# Mutations in a minibinder against a bacterial SCP orthologue domain-containing protein

The target is a bacterial SCP orthologue domain-containing protein from Actinomycetes.

Target sequence: MAARRTDPEAGRSALASWATAPERAGRAVLAPAVRHTLEMFAEDHPGGAVELRVPPYAAVQAVPGTRHTRGTPPAVVETDAATWLALVTGDLGWEQAAADGRVSASGERSDLRELLPLPGPRRTVRTARERHTDTEQEER

Starting binder sequence: GEYEVELDRDPEGLLIRFAGSPLLEYADADGIDDPELQRQLRAIADYFENEDPEVREYLKRNGSARVRVVIEGDRVVRAERLNQ

Backbone model:
Amino acid sequence: MAARRTDPEAGRSALASWATAPERAGRAVLAPAVRHTLEMFAEDHPGGAVELRVPPYAAVQAVPGTRHTRGTPPAVVETDAATWLALVTGDLGWEQAAADGRVSASGERSDLRELLPLPGPRRTVRTARERHTDTEQEER
Amino acid sequence: GEYEVELDRDPEGLLIRFAGSPLLEYADADGIDDPELQRQLRAIADYFENEDPEVREYLKRNGSARVRVVIEGDRVVRAERLNQ
């Protein structure tokens, strides 16, 4: 079987929908947005030093460094979907998320501060919000 | 078809990664819009929960396991652990 990849158009569309109404995003929006942005994170930071988990949707192994060894768990980062999407898009900084108890991070290299946000997700959100603002002005 | 996967256990469930992908899928994930992928994840999870206690015990000890599975329809028909 060929390597599996998420559908980037479905992921970008879901992220755009999330961006204009984050508090209303349900599983049909969150799942493709989370899966796609996790895949992008691993593509930008390939490796096995960190397992980044966003239950119940997906996880990814990423970040250069020491990989899994027998009897030694990887560094683990866990967030919920709202926190992950805010981090990857730049709506929330890593330091604030950690201070607020919104991330669970343990192990070496579990500090993702310098690896977020990702440029693609940030651009998608900016574009979606600009289009949403234009639509609201026209409807006035 | 025949797949190489990594199984990873955490308190929230079984994670499955197909070789060639960085993603780990929760075996009972919602919102997957690929019905074949969802069917395959369920087949793998069912097999290793119910039919292969050796791999399940290995996962408890080691946190992860690499396996080759052969899936026909909605079930695993053959499996082999790969850790050599």
């Amino acid at each position: 079987m060929a390597a599996r990849r998420t559908d980037p158009e479905a992921g970008r569309s879901a992220l755009a929908s999330w961006a204009t109404a984050p508090e209303r995003a349900g599983r049909a929006v969150l799942a493709p947005a989370v899966r796609h942005t996790l895949e992008m994170f691993a593509e930008d930071h390939p490796g096995g030093a960190v397992e980044l988990r966003v239950p119940p949707y997906a996880a990814v192994q990423a970040v250069p460094g020491t990989r899994h060894t027998r009897g030694t768990p990887p560094a683990v980062v866990e967030t919920d979907a709202a926190t992950w999407l805010a981090l990857v898009t730049g709506d929330l900084g890593w330091e604030q998320a950690a201070a607020d108890g919104r991330v669970s991070a343990s192990g070496e290299r579990s500090d993702l501060r310098e690896l977020l946000p990702l440029p693609g997700p940030r651009r998608t959100v900016r574009t979606a919000r600009e289009r949403h603002t234009d639509t609201e002005q026209e409807e006035r | 078809g025949e797949y190489e996967v990594e199984l990873d256990r955490d308190p929230e469930g079984l994670l499955i990664r197909f070789a060639g992908s960085p993603l780990l899928e929760y075996a009972d994930a919602d919102g997957i819009d690929d019905p074949e992928l969802q069917r395959q994840l369920r087949a793998i999870a069912d097999y290793f929960e119910n039919e292969d206690p050796e791999v399940r015990e290995y996962l408890k000890r080691n946190g992860s396991a690499r396996v080759r599975v052969v899936i026909e329809g909605d079930r695993v028909v053959r499996a082999e652990r790969l850790n050599q």

All structures here are computer models, and the effects on binding are predicted from them, not measured.

Round 1. The binder mutation Y58→D leaves predicted binding about the same. Neither side chain makes a steady target contact from this position in helix 2, which may explain the tolerance. The starting design remains the incumbent.

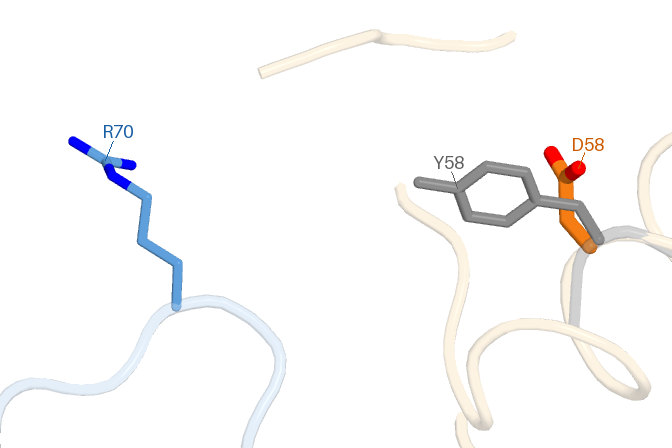
Y58→D is shown with target R70, with the old side chain in gray, the new one in orange and the target in blue. These views use one predicted model apiece and draw its polar contacts as dashes; only those that persist from model to model count as bonds in the text.

Round 2. Y3→W and E12→M together make no appreciable difference to the prediction and are not kept. Tryptophan rests against target M1 as tyrosine does. Methionine preserves the loop's contact with target P55 and removes a negative charge near target E78, without a net benefit for the pair.

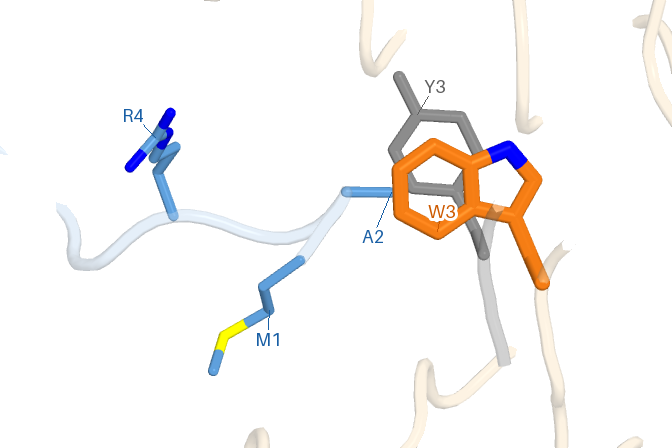
Y3→W is shown with target M1, A2 and R4.

Round 3. P22→K is predicted to strengthen binding and enters the incumbent. This loop position gives up a backbone hydrogen bond to target Q61, but still touches target A42 and now reaches E43. A positive side chain plausibly suits this acidic stretch of target helix, although no salt bridge is seen.

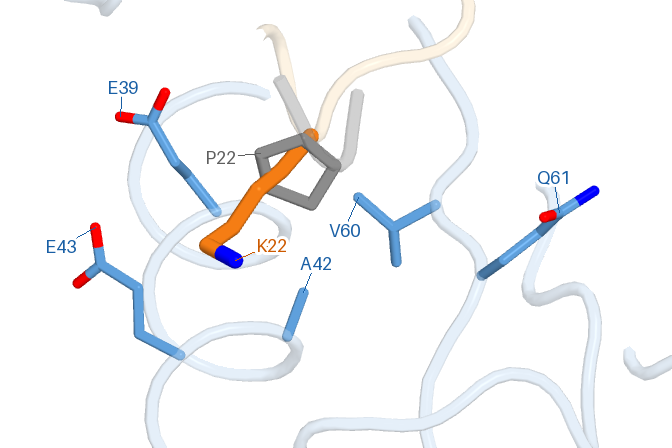
P22→K is shown with target E39, A42, E43 and Q61.

Round 4. With D30→L, the modelled interaction gets much weaker, and the incumbent stands. The loop aspartate lies against target R27 and forms a salt bridge that leucine cannot make. The variant has no reliable placement on the target, so the cause remains uncertain.

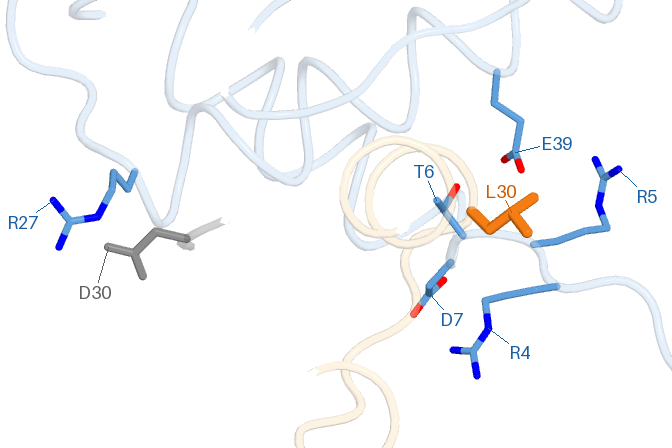
D30→L is overlaid on the incumbent's pose, with target residues including R27.

Round 5. E2→Y with L23→K comes out far behind in the prediction and is dropped. Binder E2 has no steady target contact, whereas L23 sits against target R35 and E39. Lysine might be repelled by R35, but the binding mode is unresolved and neither mutation is tested alone.

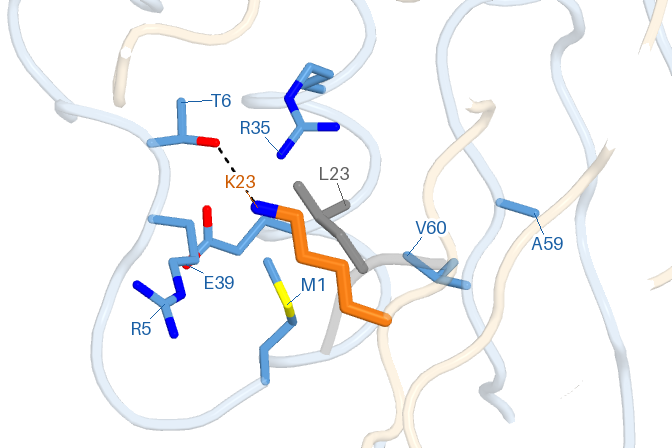
L23→K is shown with target R35, E39, A59 and V60.

Round 6. E25→D is predicted to weaken binding sharply and is not kept. From binder strand 3, glutamate forms a salt bridge with target R35. Aspartate has the same charge but is one methylene shorter, suggesting that reach matters, though no dependable model of the complex confirms this.

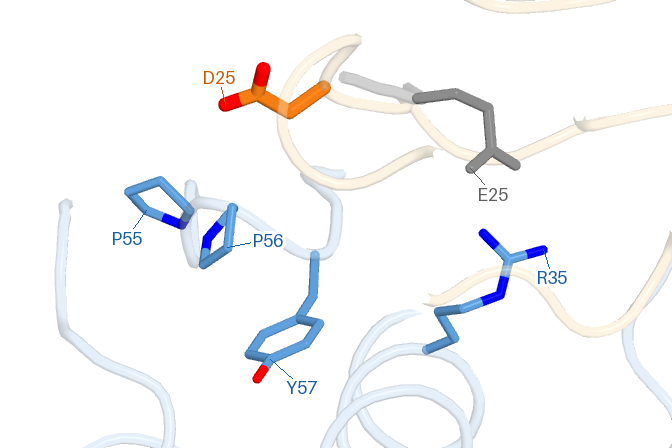
E25→D is overlaid on the incumbent's pose, with target R35, P55, P56 and Y57.

Round 7. Y26→E makes the modelled interaction far weaker, so tyrosine stays. Its ring, also on strand 3, covers target P55, P56, Y57 and A58. A charged glutamate is probably a poor match for this largely nonpolar patch, and the variant cannot be placed with confidence.

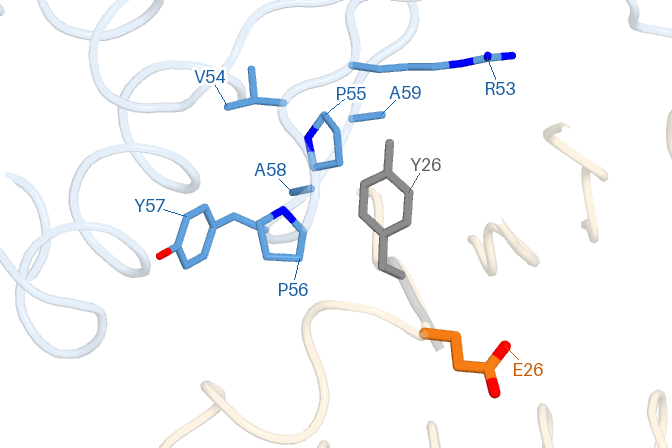
Y26→E is overlaid on the incumbent's pose, with target P55, P56, Y57 and A58.

Round 8. S21→V falls far behind in the prediction and is discarded. The incumbent's loop serine lies against target R4. Branched valine may crowd this spot or disturb the loop, but its own contacts cannot be established.

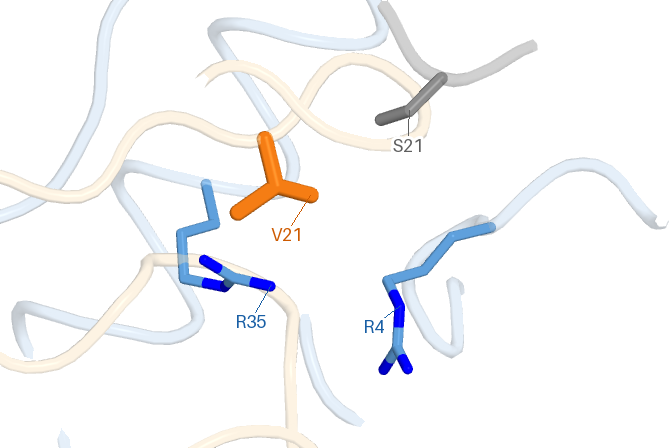
S21→V is overlaid on the incumbent's pose, with target R4 and R35.

Round 9. Together, D10→S and L23→Y are predicted to weaken binding greatly, and neither is kept. Binder position 10 only grazes target R53 before and after. Y23 retains leucine's contacts with target R35 and E39, adds a hydrogen bond to R35 and reaches target A58 and V60. These added contacts do not explain the loss.

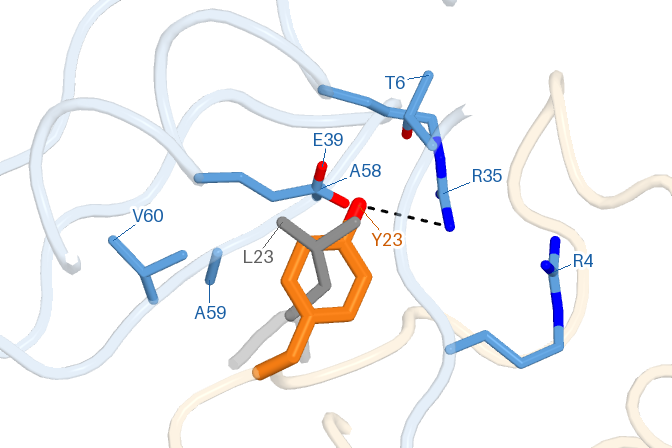
L23→Y is shown with target R35, E39, A58 and V60.

Round 10. With D30→E and D34→W, the modelled interaction gets much weaker, leaving the incumbent in place. Binder D30 pairs with target R27, while D34 only brushes target R4. A longer acid or a bulky ring could disrupt this loop, but the variant's position is uncertain and the two effects cannot be separated.

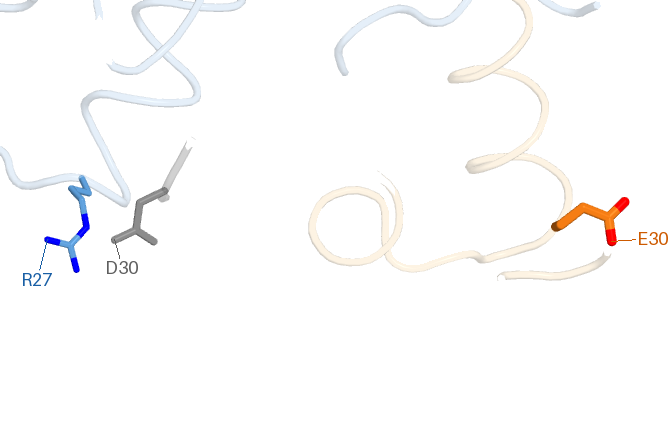
D30→E is overlaid on the incumbent's pose, with target R27.

Round 11. D30→P comes out ahead in the prediction and is carried forward. Proline loses the salt bridge but stays against target R27 and adds contacts with target P56 and Y57. The charge is therefore dispensable in the model. Since leucine fares poorly here, the gain probably reflects proline's compact ring or constrained backbone more than hydrophobicity alone.

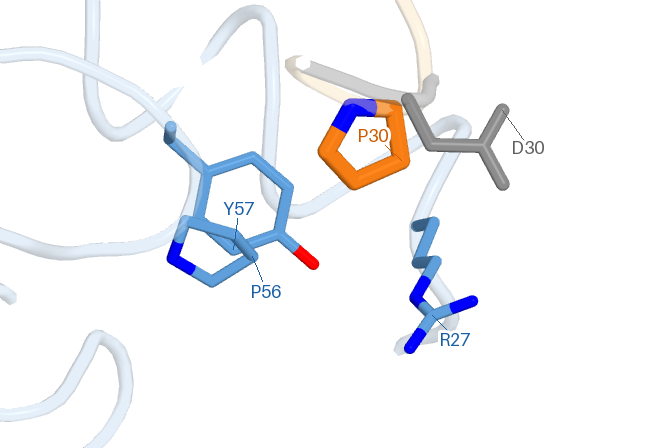
D30→P is shown with target R27, P56 and Y57.

Round 12. With D10→T and L24→Y, the modelled interaction gets stronger, and both join the incumbent. Threonine still touches target R53, without aspartate's salt bridge. Tyrosine keeps leucine's backbone hydrogen bond to target A59 and its contacts with target A59 and V60, and also meets and hydrogen-bonds to target Q61. That longer reach is a plausible source of the gain, but neither mutation is isolated.

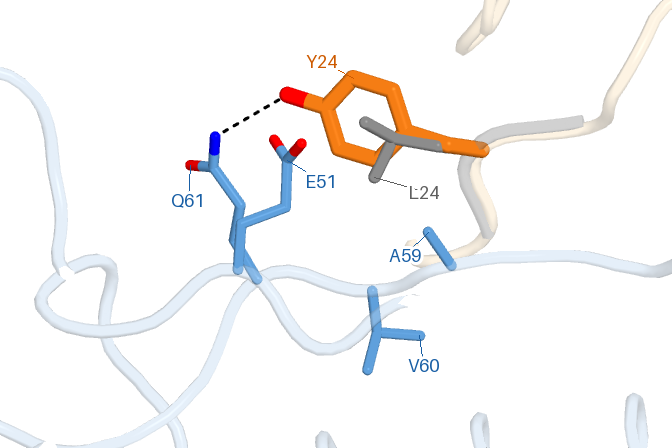
L24→Y is shown with target E51, A59, V60 and Q61.

Round 13. D8→F with F18→D is predicted to weaken binding substantially and is rejected. F8 removes a negative charge near target E51 but only skims that residue and target Q61. Binder position 18 trades its contact with target R4 for one with target M1, and binder Q40 loses its hydrogen bond to R4. Either mutation, or both, could be responsible.

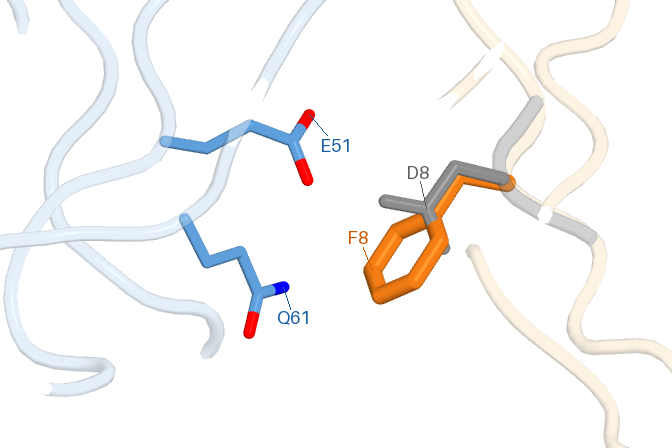
D8→F is shown with target E51 and Q61.

Round 14. L15→F comes out far behind in the prediction, so leucine stays on strand 2. Phenylalanine keeps the contact with target A59 and adds target R53, but binder E12 loses target P55 and binder Y24 loses target V60. The larger ring may push neighboring parts of the interface apart.

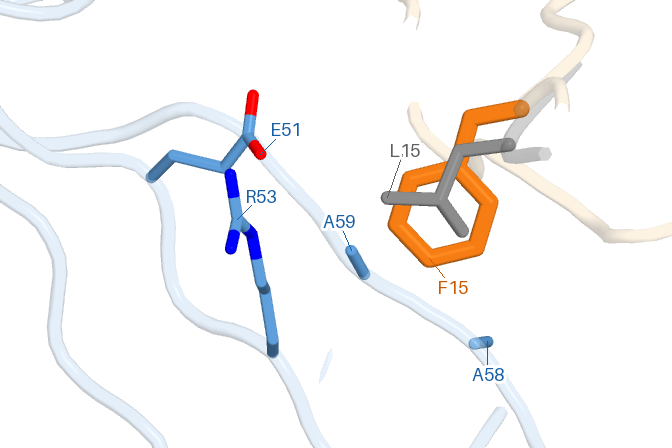
L15→F is shown with target E51, R53, A58 and A59.

Round 15. D8→I is predicted to strengthen binding and is adopted. On strand 1, aspartate sits close to the like charge of target E51, whereas isoleucine nestles against that residue. Binder L23 also gains a contact with target A58. Relief of repulsion, together with a suitable shape, is a likely explanation.

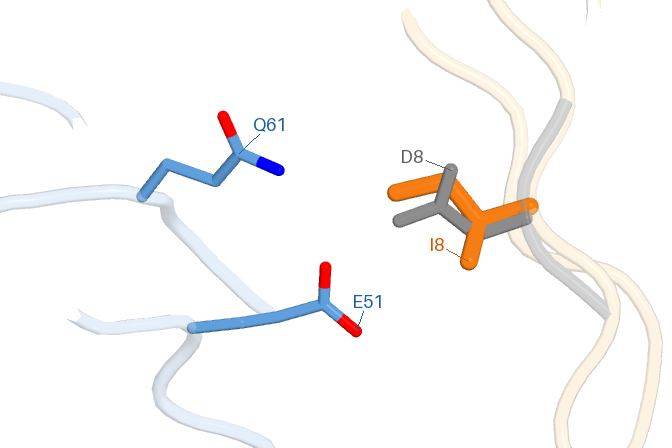
D8→I is shown with target E51 and Q61.

Round 16. E12→S comes out about level in the prediction and is not adopted. Serine keeps the contact with target P55 and removes the like charge near target E78, while binder I8 loses touch with target E51. As in round 2, neutralizing this loop position brings no evident advantage.

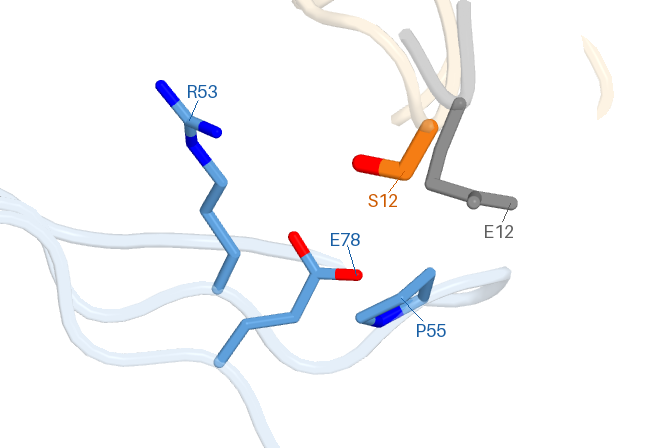
E12→S is shown with target R53, P55 and E78.

Round 17. F18→E leaves the modelled interaction essentially unchanged, and the incumbent is retained. Phenylalanine on strand 2 lies against target R4, whereas glutamate has no steady partner, and binder Q40 again loses its hydrogen bond to R4. These contacts appear dispensable, so their loss alone is unlikely to explain round 13.

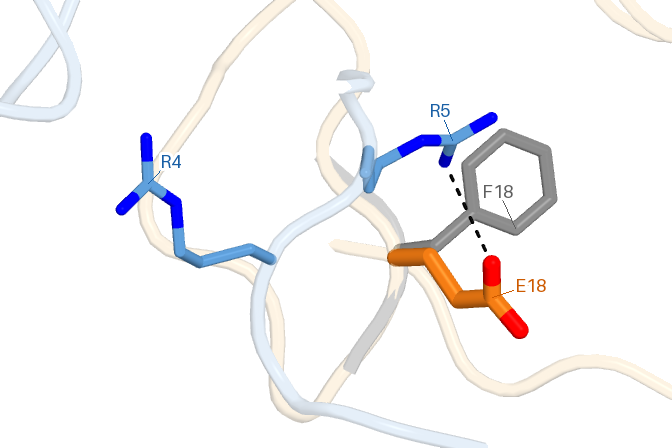
F18→E is shown with target R4 and R5.

The best design overall carries D8→I, D10→T, P22→K, L24→Y and D30→P, and comes out far ahead of the starting design in the prediction.

Final binder sequence: GEYEVELIRTPEGLLIRFAGSKLYEYADAPGIDDPELQRQLRAIADYFENEDPEVREYLKRNGSARVRVVIEGDRVVRAERLNQ

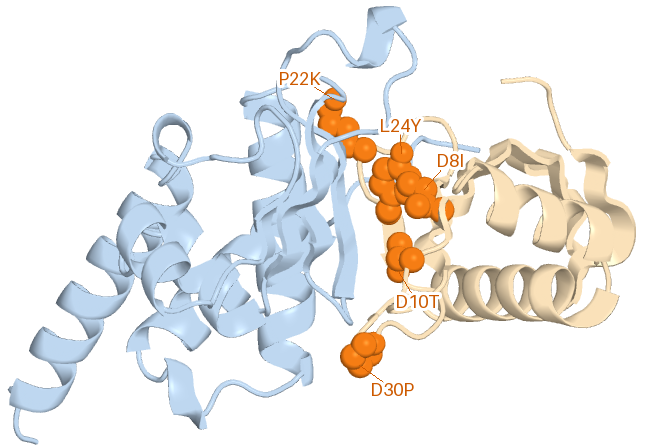
The final complex is shown with the target in pale blue, the binder in pale orange and the mutated side chains as orange spheres.

Against this target, the predictions favor an interface built around binder strand 3 and its flanking loops. Y24 pairs through its backbone with target A59 and extends over target V60 and Q61. Position 25 appears to need glutamate's length to reach target R35, and an aromatic Y26 suits the target patch from P55 to A58. In the loops, the models prefer a small serine at 21 beside target R4, lysine at 22 near target E43, and proline at 30 against target R27, P56 and Y57. Leucine at 23 and threonine at 10 belong to the favored set, though these positions, like 24, are varied only in pairs. Aliphatic side chains suit position 8, beside target E51, and position 15, against target A59.

The predictions disfavor aspartate at binder position 8 or 25, phenylalanine at 15, valine at 21, glutamate at 26 and leucine at 30. Binder positions 3, 12 and 58 tolerate the mutations tried, and 18 tolerates glutamate. Extra contacts from a larger side chain do not by themselves bring stronger predicted binding, which seems to depend more on matching the local shape and charge.